# An antibody interface on a TerB family tellurite resistance protein

The surface this antibody Fv covered was mostly helical, with a little loop, and mixed hydrophobic side chains with acidic and basic ones. It belongs to a TerB family tellurite resistance protein from Arcobacteraceae. All structures and effects described here came from calculation, with no laboratory measurement.

Target, possibly a single domain of the protein: MLLMKLEAKEKFCFLRLAHYLARIDSDYGEKEHEIIEEYCIEMGIENEEIFDFDDFNLQDTLKCFKSTKSKKIVMLELMILIHADDSFDFKEKELIEDINTTFGFTKKHMNYFSQWGKAVASLYEQGKLLIGEDFN

Starting Fv: VH: EVQLVESGGGLVQPGGSLRLSCSASGFNFSNYNMHWVRQVPGKGLVWISFTNALLNITAYADSVRGRFIISRDNAKNTLYLEMNNLRGEDTAVYYCAREHKALDDWGQGTLVTVSS VL: DIQLTQSPDSLAVSLGERATINCKSSQSLLDWLGGPSYLNWYQQRPGQPPRLLIHWASRRASGVPDRFSGSGFGTDFTLTITSLQAEDVAIYYCQQSERYSATFGQGTKLEIK

Folding the sequences together gives this model.
């Protein structure tokens, strides 16, 4: 939704970050896969279907994002992924909080980002249901 | 079998320095946040310091900030606490703890005594 | 800046009876992402390191008997021990881990009456 506003190299860094978040608890689900595929379509880049945790460095990846605008976009879009299956995941929460030690957003802003991501994830699921239904 | 073994405690004079070590085994050390907690004999638990696994973020209790330095060596599976400018109130048993859901696993503790 | 206050400071309870220990936080421990409150309980027997009993207000740690239970949310939390056993003589601590720090309550000494 907002990923088109990222710089070109930021899009690749975001994709790697999204894959890491989706896999941090070893429970990479169908809903997360679909959202990451939509991210790639929006950004106009190829998906990394084979993600290697050993090659991932969080600190270096976060350095890609220079502006406050880019950091907000990243946080907003990751919140969609966190809310993909309506379940709470402690490891994902810890990762978002760790990322935020670098980005520096207040808890109030983080709550607004989370509310936005939850709403978008819900609307995405509703849209999928509507295109799959016959309305007679 | 998570095991945490603290070492490096002992007697030290006020103003002195001491470095504690915590040797970890039975888990992938590099994946876990680690803490130091101390306890004055006969008194309650007091959290001292923390380092996280992914970004090496560190945090300190106000009473030790600027004097104590937490660090980790993932290659050696070892957590450290460098304690500088020690005071009498730093006399305590120092515990190393592994965070999983809370402070799930604790070492046996090592005693630090600051006395002239 | 979160302070935890336990009550009582000590209590004596007969074997087989129920013990209740309270912990009050100076700030709400409600999770901003909708998860549980990060309030934990520990047992420390004489001469031993602390042992985790309850994490996230109400979740028993592995190997902890069913007679231990935790409850509460926000600022007010309770540890309950039913059918008190002689081995439950210890000091009990609450602890918060909502922030990049941890804070312990002052401890509650539990004795057999």
């Amino acid at each position: 939704m907002l990923l088109m506003k990222l710089e070109a190299k930021e899009k690749f860094c975001f994709l790697r970050l999204a894959h890491y978040l989706a896999r941090i608890d070893s429970d990479y689900g169908e809903k997360e896969h679909e959202i990451i595929e939509e991210y790639c379509i929006e950004m106009g880049i190829e998906n990394e279907e084979i993600f290697d945790f050993d090659d991932f460095n969080l600190q270096d990846t976060l350095k890609c994002f220079k502006s406050t605008k880019s950091k907000k976009i990243v946080m907003l879009e990751l919140m969609i992924l966190i809310h993909a299956d309506d379940s709470f995941d402690f490891k994902e929460k810890e990762l978002i909080e760790d990322i935020n030690t670098t980005f520096g957003f207040t808890k109030k802003h983080m709550n607004y980002f989370s509310q936005w991501g939850k709403a978008v994830a819900s609307l995405y699921e509703q849209g999928k249901l509507l295109i799959g239904e016959d309305f007679n | 079998e998570v095991q945490l073994v603290e070492s490096g405690g002992g007697l030290v004079q006020p103003g002195g320095s001491l470095r504690l070590s915590c040797s970890a085994s039975g888990f992938n050390f590099s994946n876990y946040n680690m803490h130091w907690v101390r306890q004055v004999p006969g008194k309650g638990l007091v959290w001292i310091s923390f380092t996280n696994a992914l970004l090496n973020i560190t945090a300190y209790a106000d009473s030790v900030r600027g004097r104590f330095i937490i660090s980790r060596d993932n290659a050696k599976n070892t957590l450290y606490l460098e304690m500088n400018n020690l005071r009498g109130e730093d006399t305590a048993v120092y515990y190393c703890a592994r965070e999983h859901k809370a402070l799930d696993d604790w070492g046996q503790g090592t005693l630090v005594t600051v006395s002239s | 800046d979160i302070q935890l206050t336990q009550s009582p400071d000590s209590l004596a309870v007969s074997l087989g009876e129920r013990a209740t220990i309270n912990c009050k936080s100076s700030q709400s421990l409600l999770d901003w992402l909708g998860g549980p409150s990060y309030l934990n309980w520990y047992q420390q027997r004489p001469g031993q390191p602390p042992r985790l009993l309850i994490h996230w207000a109400s979740r028993r740690a592995s190997g902890v008997p069913d007679r231990f239970s935790g409850s509460g949310f926000g600022t007010d939390f309770t540890l309950t021990i039913t059918s008190l056993q002689a081995e439950d003589v210890a000091i009990y601590y609450c602890q918060q881990s909502e922030r990049y720090s941890a804070t312990f309550g002052q401890g509650t000494k539990l004795e057999i009456k």

Binder residues carry VH or VL and are numbered sequentially along each chain, without an antibody numbering scheme. Residues with no chain label are the target's. Each mutant was built on and compared with the reference, meaning the best design up to that point.

## CDR-H2 and the light-chain loops

The first mutant combined VH N52Y in CDR-H2 with VL Y100Q in CDR-L3, and computed binding went down. One edit added an aromatic ring and the other removed one. Neither this mutant nor the starting design could be placed reliably on the target, so there were no contacts to explain the difference. The start remained the reference.

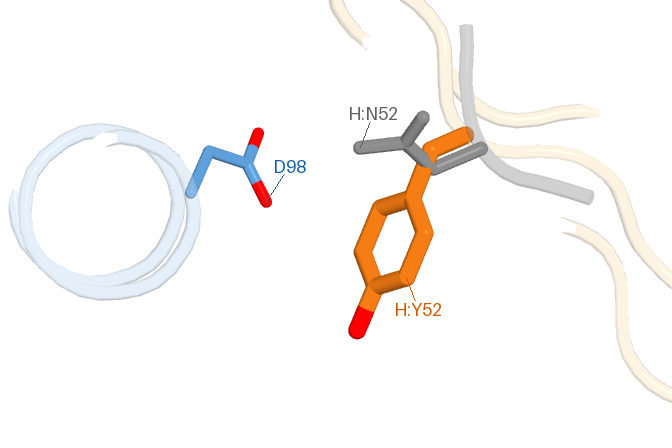
VH N52Y near target D98, with the old side chain gray, the new one orange and target residues blue, as in all the close-ups. Dashes in these pictures mark polar contacts in a single prediction; only those that persist from model to model count as bonds in the text.

VH N56P in CDR-H2, together with VL Y38R in CDR-L1, was predicted to strengthen binding. A well-defined pose now appeared, with VH P56 resting against Q59. VL R38 lay against F90 and formed salt bridges with E94 and E97, though it also sat near the positive K93. Arginine plausibly suited this acidic patch better than tyrosine, and proline may have stiffened its loop, but their contributions could not be separated. Both edits entered the reference.

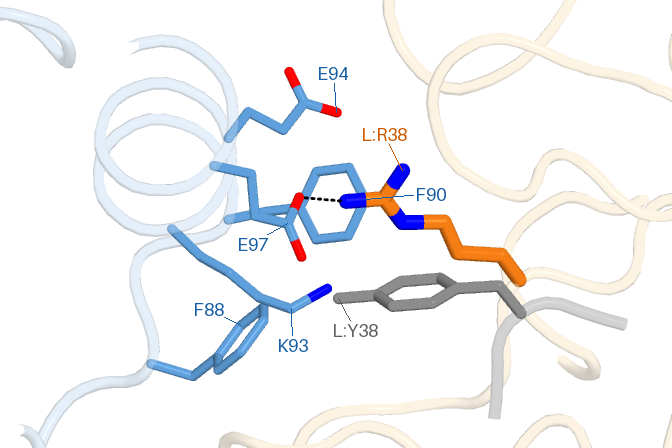
VL Y38R with target F88, F90, K93, E94 and E97.

With VL D31E in CDR-L1 and VL R99I in CDR-L3, predicted affinity was much lower. In the reference, VL D31 had a salt bridge with K93, and VL R99 had them with E94, E97 and D98. The mutant had no dependable pose. Stripping a positive charge from three acidic partners seemed the likelier cause, although the longer acid at VL 31 may also have fitted poorly. Neither edit was kept.

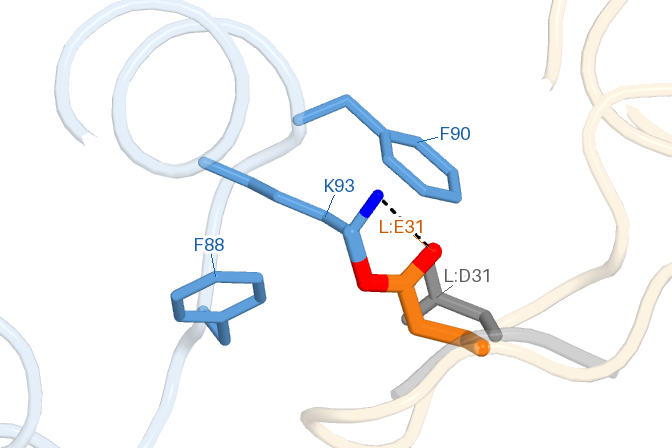
VL D31E beside target F88, F90 and K93.

The pair VH L55R in CDR-H2 and VL Y100R was predicted to destabilize the complex severely. VH L55 had packed against L58, Q59 and D98, while VL Y100 had hydrogen bonded to D98 and leaned on T101. No reliable pose remained, and the mutant was dropped. Having D98 nearby was evidently not enough for two arginines to replace the fit of a leucine and an aromatic ring.

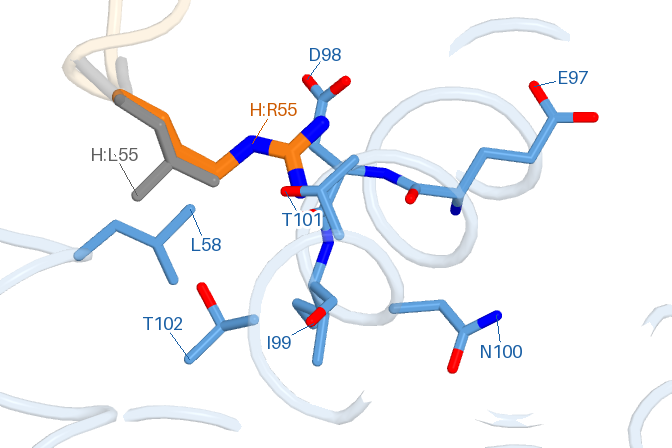
VH L55R laid onto the reference pose, near target L58, D98, T101 and T102.

Computed binding fell sharply for VH L55I plus VL G35Y in CDR-L1. The leucine had been seated on L58, Q59 and D98, and the glycine had only grazed F88, but the mutant could not be placed with confidence. Isoleucine branches closer to the backbone than leucine, and tyrosine needs far more room than glycine, so either could have spoiled the fit. The reference stood.

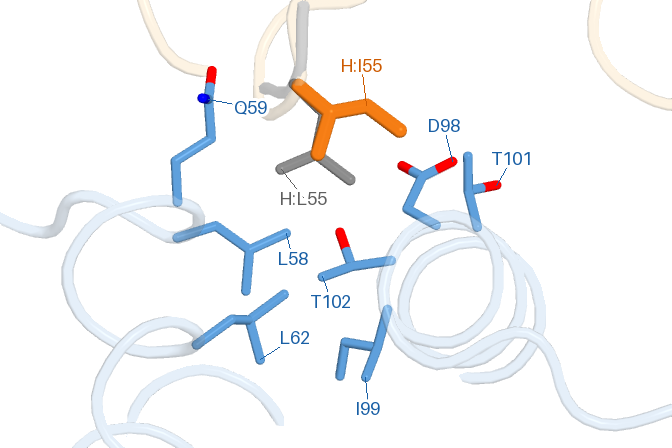
VH L55I among target L58, Q59, L62 and D98.

## The heavy chain around E94 and D98

VH N33H in CDR-H1 and VH E99L in CDR-H3 were together computed to be favorable. VH N33 had made no consistent contact, whereas the histidine packed on E94 and hydrogen bonded to D98. VH E99 had put a negative charge near E94, and the leucine merely brushed that residue. The gain could have come from the new hydrogen bond, relief of repulsion, or both.

Elsewhere, VH K101 gained a contact with F90 as VL R38 lost its own, VL W56 met K93, and VL W32 added a backbone hydrogen bond to N111. This mutant became the reference.

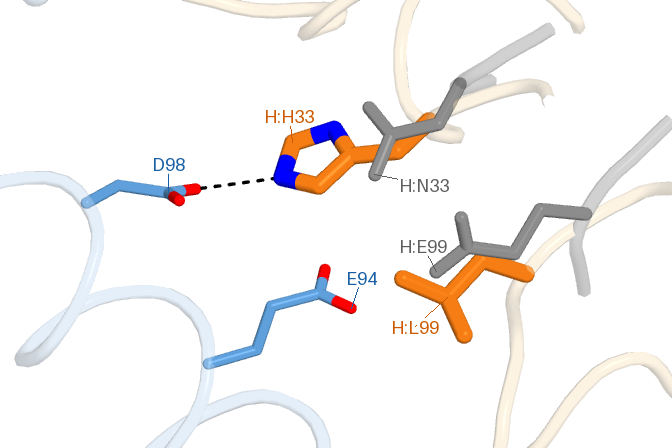
VH N33H and VH E99L with target E94 and D98.

The combination of VH L55D and VH L99P was predicted to weaken binding greatly, and it was discarded. The first leucine had covered L58, Q59 and D98, the second had scarcely reached E94, and without them the pose was uncertain. Aspartate would have traded hydrophobic packing for a negative charge beside D98, while proline may have distorted CDR-H3.

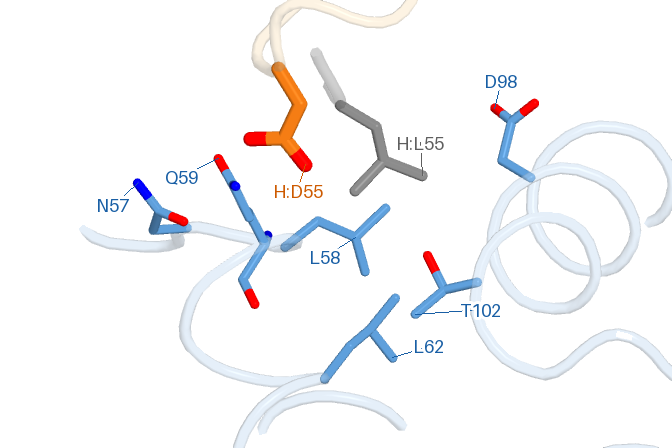
VH L55D laid onto the reference pose, near target L58, Q59, L62 and D98.

## CDR-L1 and the surface near F88

On its own, VL P36L in CDR-L1 made computed binding go up. Both proline and leucine packed on F88, and the new contacts appeared elsewhere: VH Y32 with K91, VL W32 with K107, and a backbone hydrogen bond from VL L30 to K107. Leucine may have kept the hydrophobic contact while letting the loop settle differently. The edit was carried forward.

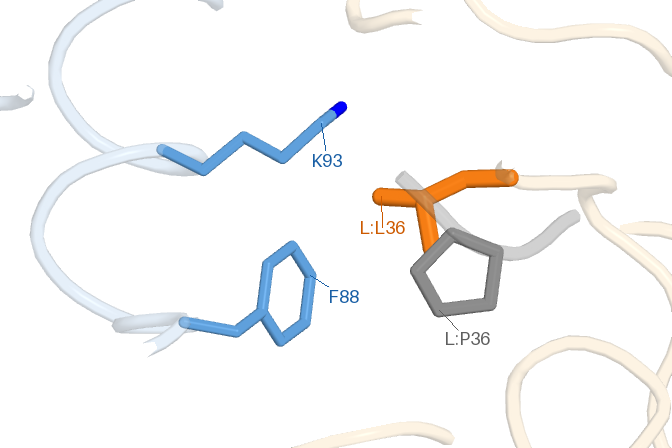
VL P36L next to target F88 and K93.

For VL G34N, in the same loop, predicted affinity was far lower. The glycine had lightly touched N111, but the asparagine lay against F88. New contacts formed, including VL L33 with M79 and a hydrogen bond between VH N28 and D54. However, VH K101 left F90, VL W32 left K93, and VL L30 lost its hydrogen bond to K107. This rearrangement suggested that the loop depended on glycine's small size or backbone freedom, and the reference kept it.

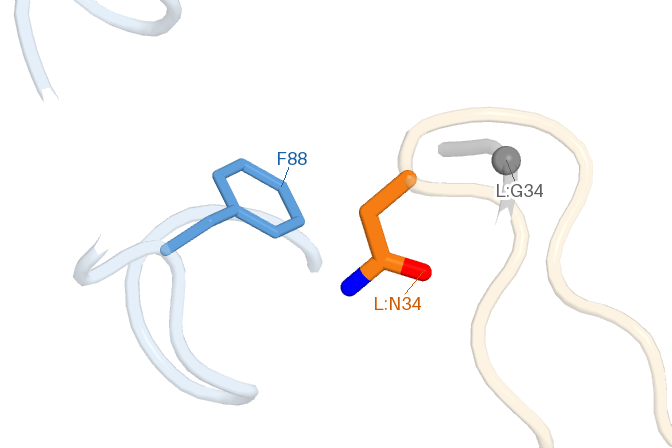
VL G34N and target F88, with the previous binder laid onto the new pose.

VH K101R in CDR-H3, paired with VL L36I, was computed to be unfavorable. The arginine only skimmed F90, where the lysine had packed, and the isoleucine lost the leucine's hold on F88. The contacts of VH Y32 with K91 and VL W32 with K107 also disappeared. Gains elsewhere, such as VH L55 reaching L62, apparently did not compensate, so both edits were left behind.

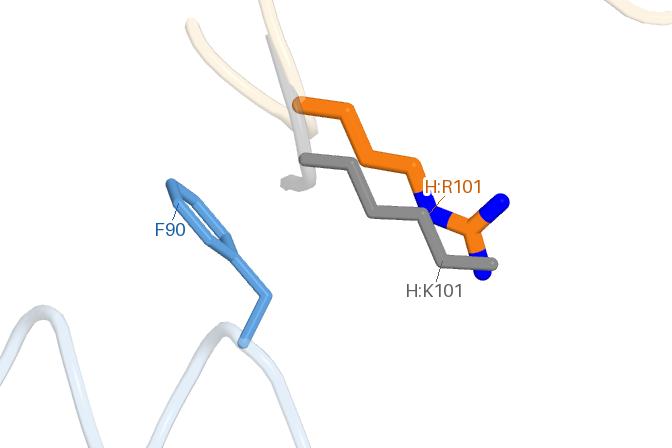
VH K101R beside target F90.

Changing two CDR-L1 neighbors, VL W32Y and VL L33Y, was predicted to destabilize the complex substantially. The tryptophan had spanned M79, K93, I96, E97, K107, M110, N111 and S114. Tyrosine kept the hydrogen bond to E97 but lost M79, K93, S114 and the backbone hydrogen bond to N111. VL Y33 stayed on K93 and reached M79, I82 and H83, giving up the leucine's contact with F88. The smaller ring at VL 32 probably filled its site less well, though the two edits were not tested apart. The reference was unchanged.

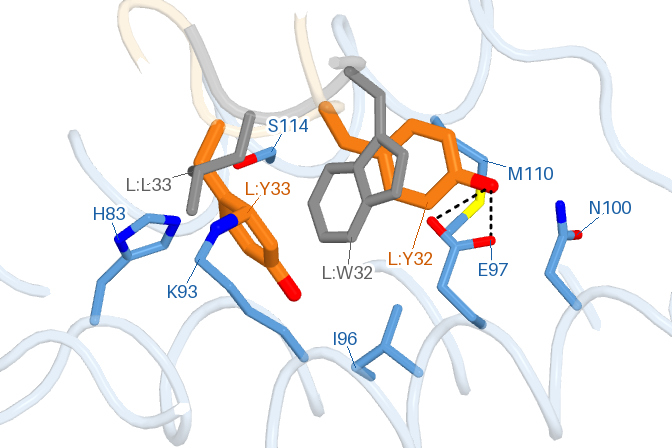
VL W32Y and VL L33Y near target H83, K93, I96, E97, M110 and S114.

## Across the heavy- and light-chain contacts

VH L55I, this time with VL R38K, drove computed binding steeply down. The isoleucine kept L58 and picked up T101, but lost Q59 and D98. The lysine barely reached K93 and E97, and the arginine's salt bridge to E97 was gone. Both swaps preserved chemical class, so shape and reach probably mattered at one or both sites. Neither was adopted.

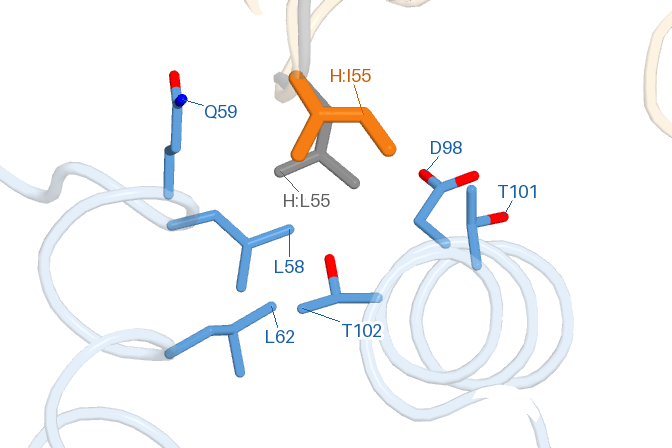
VH L55I with target L58, Q59, D98 and T101.

Tested alone, VL L36I was predicted to weaken binding and was set aside. The side chain came off F88 and made only a glancing contact with K93. VH Y32 again lost K91, and VL W32 again lost K107, both contacts that had arrived with leucine. Since proline had lacked them too, leucine's particular shape seemed to count for more than hydrophobicity alone.

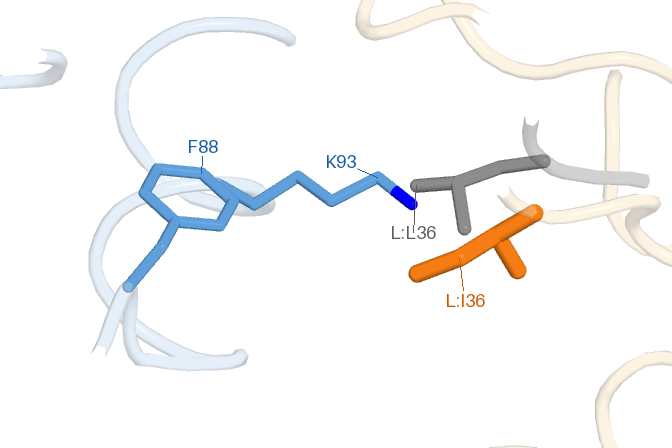
VL L36I near target F88 and K93.

Combining VL G34N with VL L36I gave much lower predicted affinity. The light touch of VL G34 on N111 and the packing of VL L36 on F88 gave way to a model with no trustworthy pose. Each edit had been unfavorable alone, and neither rescued the other, so the reference held.

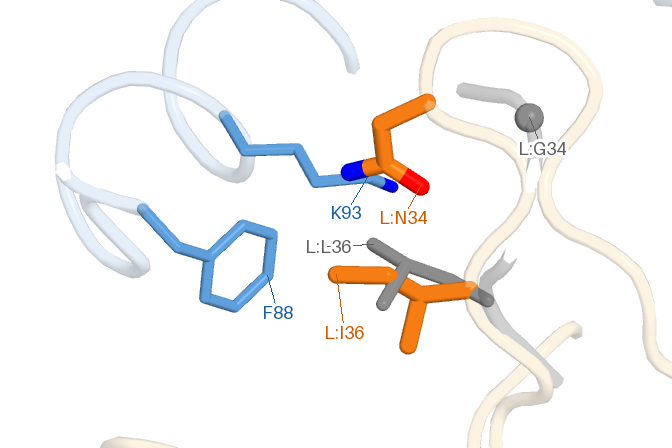
VL G34N and VL L36I laid onto the reference pose, with target F88 and K93.

VH N28T in CDR-H1 plus VL E98L in CDR-L3 was computed to be strongly unfavorable. VH N28 had no persistent target contact, but VL E98 had formed a salt bridge with K107. Losing that charge pair was the more obvious explanation, though the mutant gave no reliable pose in which to check it. It was not carried forward.

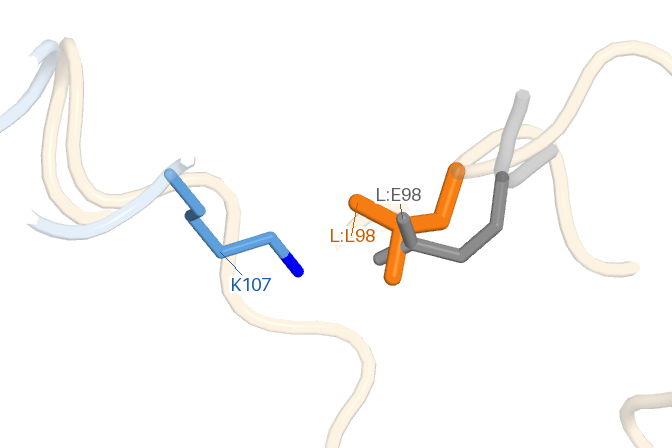
VL E98L laid onto the reference pose, beside target K107.

## The whole interface

The best design carried VH N33H, VH N56P, VH E99L, VL P36L and VL Y38R. Its predicted binding was far stronger than the start's, and its interface was modelled with confidence.

Final Fv: VH: EVQLVESGGGLVQPGGSLRLSCSASGFNFSNYHMHWVRQVPGKGLVWISFTNALLPITAYADSVRGRFIISRDNAKNTLYLEMNNLRGEDTAVYYCARLHKALDDWGQGTLVTVSS VL: DIQLTQSPDSLAVSLGERATINCKSSQSLLDWLGGLSRLNWYQQRPGQPPRLLIHWASRRASGVPDRFSGSGFGTDFTLTITSLQAEDVAIYYCQQSERYSATFGQGTKLEIK

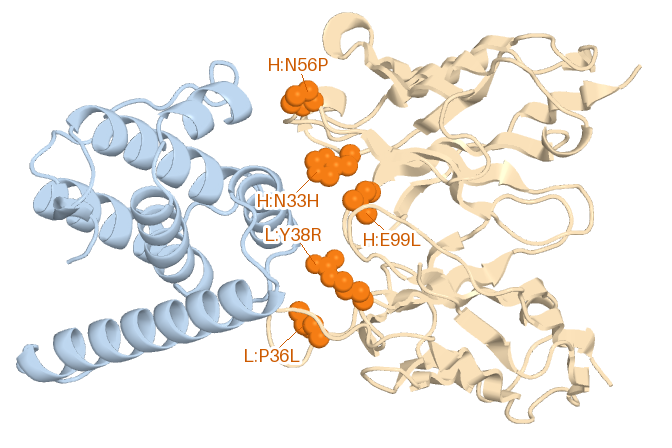
The final complex, with the target pale blue, the binder pale orange and side chains that differ from the start shown as orange spheres.

The predictions favored a CDR-L1 with a large aromatic, VL W32, spread across the surface around I96 and M110, leucines at VL 33 and 36 against F88, and glycine at VL 34. On the heavy-chain side, they favored leucine at VH 55 against L58, with VH P56 on Q59 and VH K101 on F90.

The acidic stretch of E94, E97 and D98 was best served by arginine at VL 38 and hydrogen-bonding groups such as VH H33, VH N52 and VL Y100, with a neutral residue at VH 99. The target's lysines paired with acids, K93 with VL D31 and K107 with VL E98. Many of these preferences rested on paired edits or modelled contacts, and the clearest evidence was at VL 34 and 36.

The predictions argued against removing salt-bridge partners, placing acids beside the acidic stretch, or enlarging the CDR-L1 glycines. They also discouraged assuming that similar side chains were interchangeable, since every mutant that swapped leucine for isoleucine, tryptophan for tyrosine, or arginine and lysine for each other had lower predicted affinity.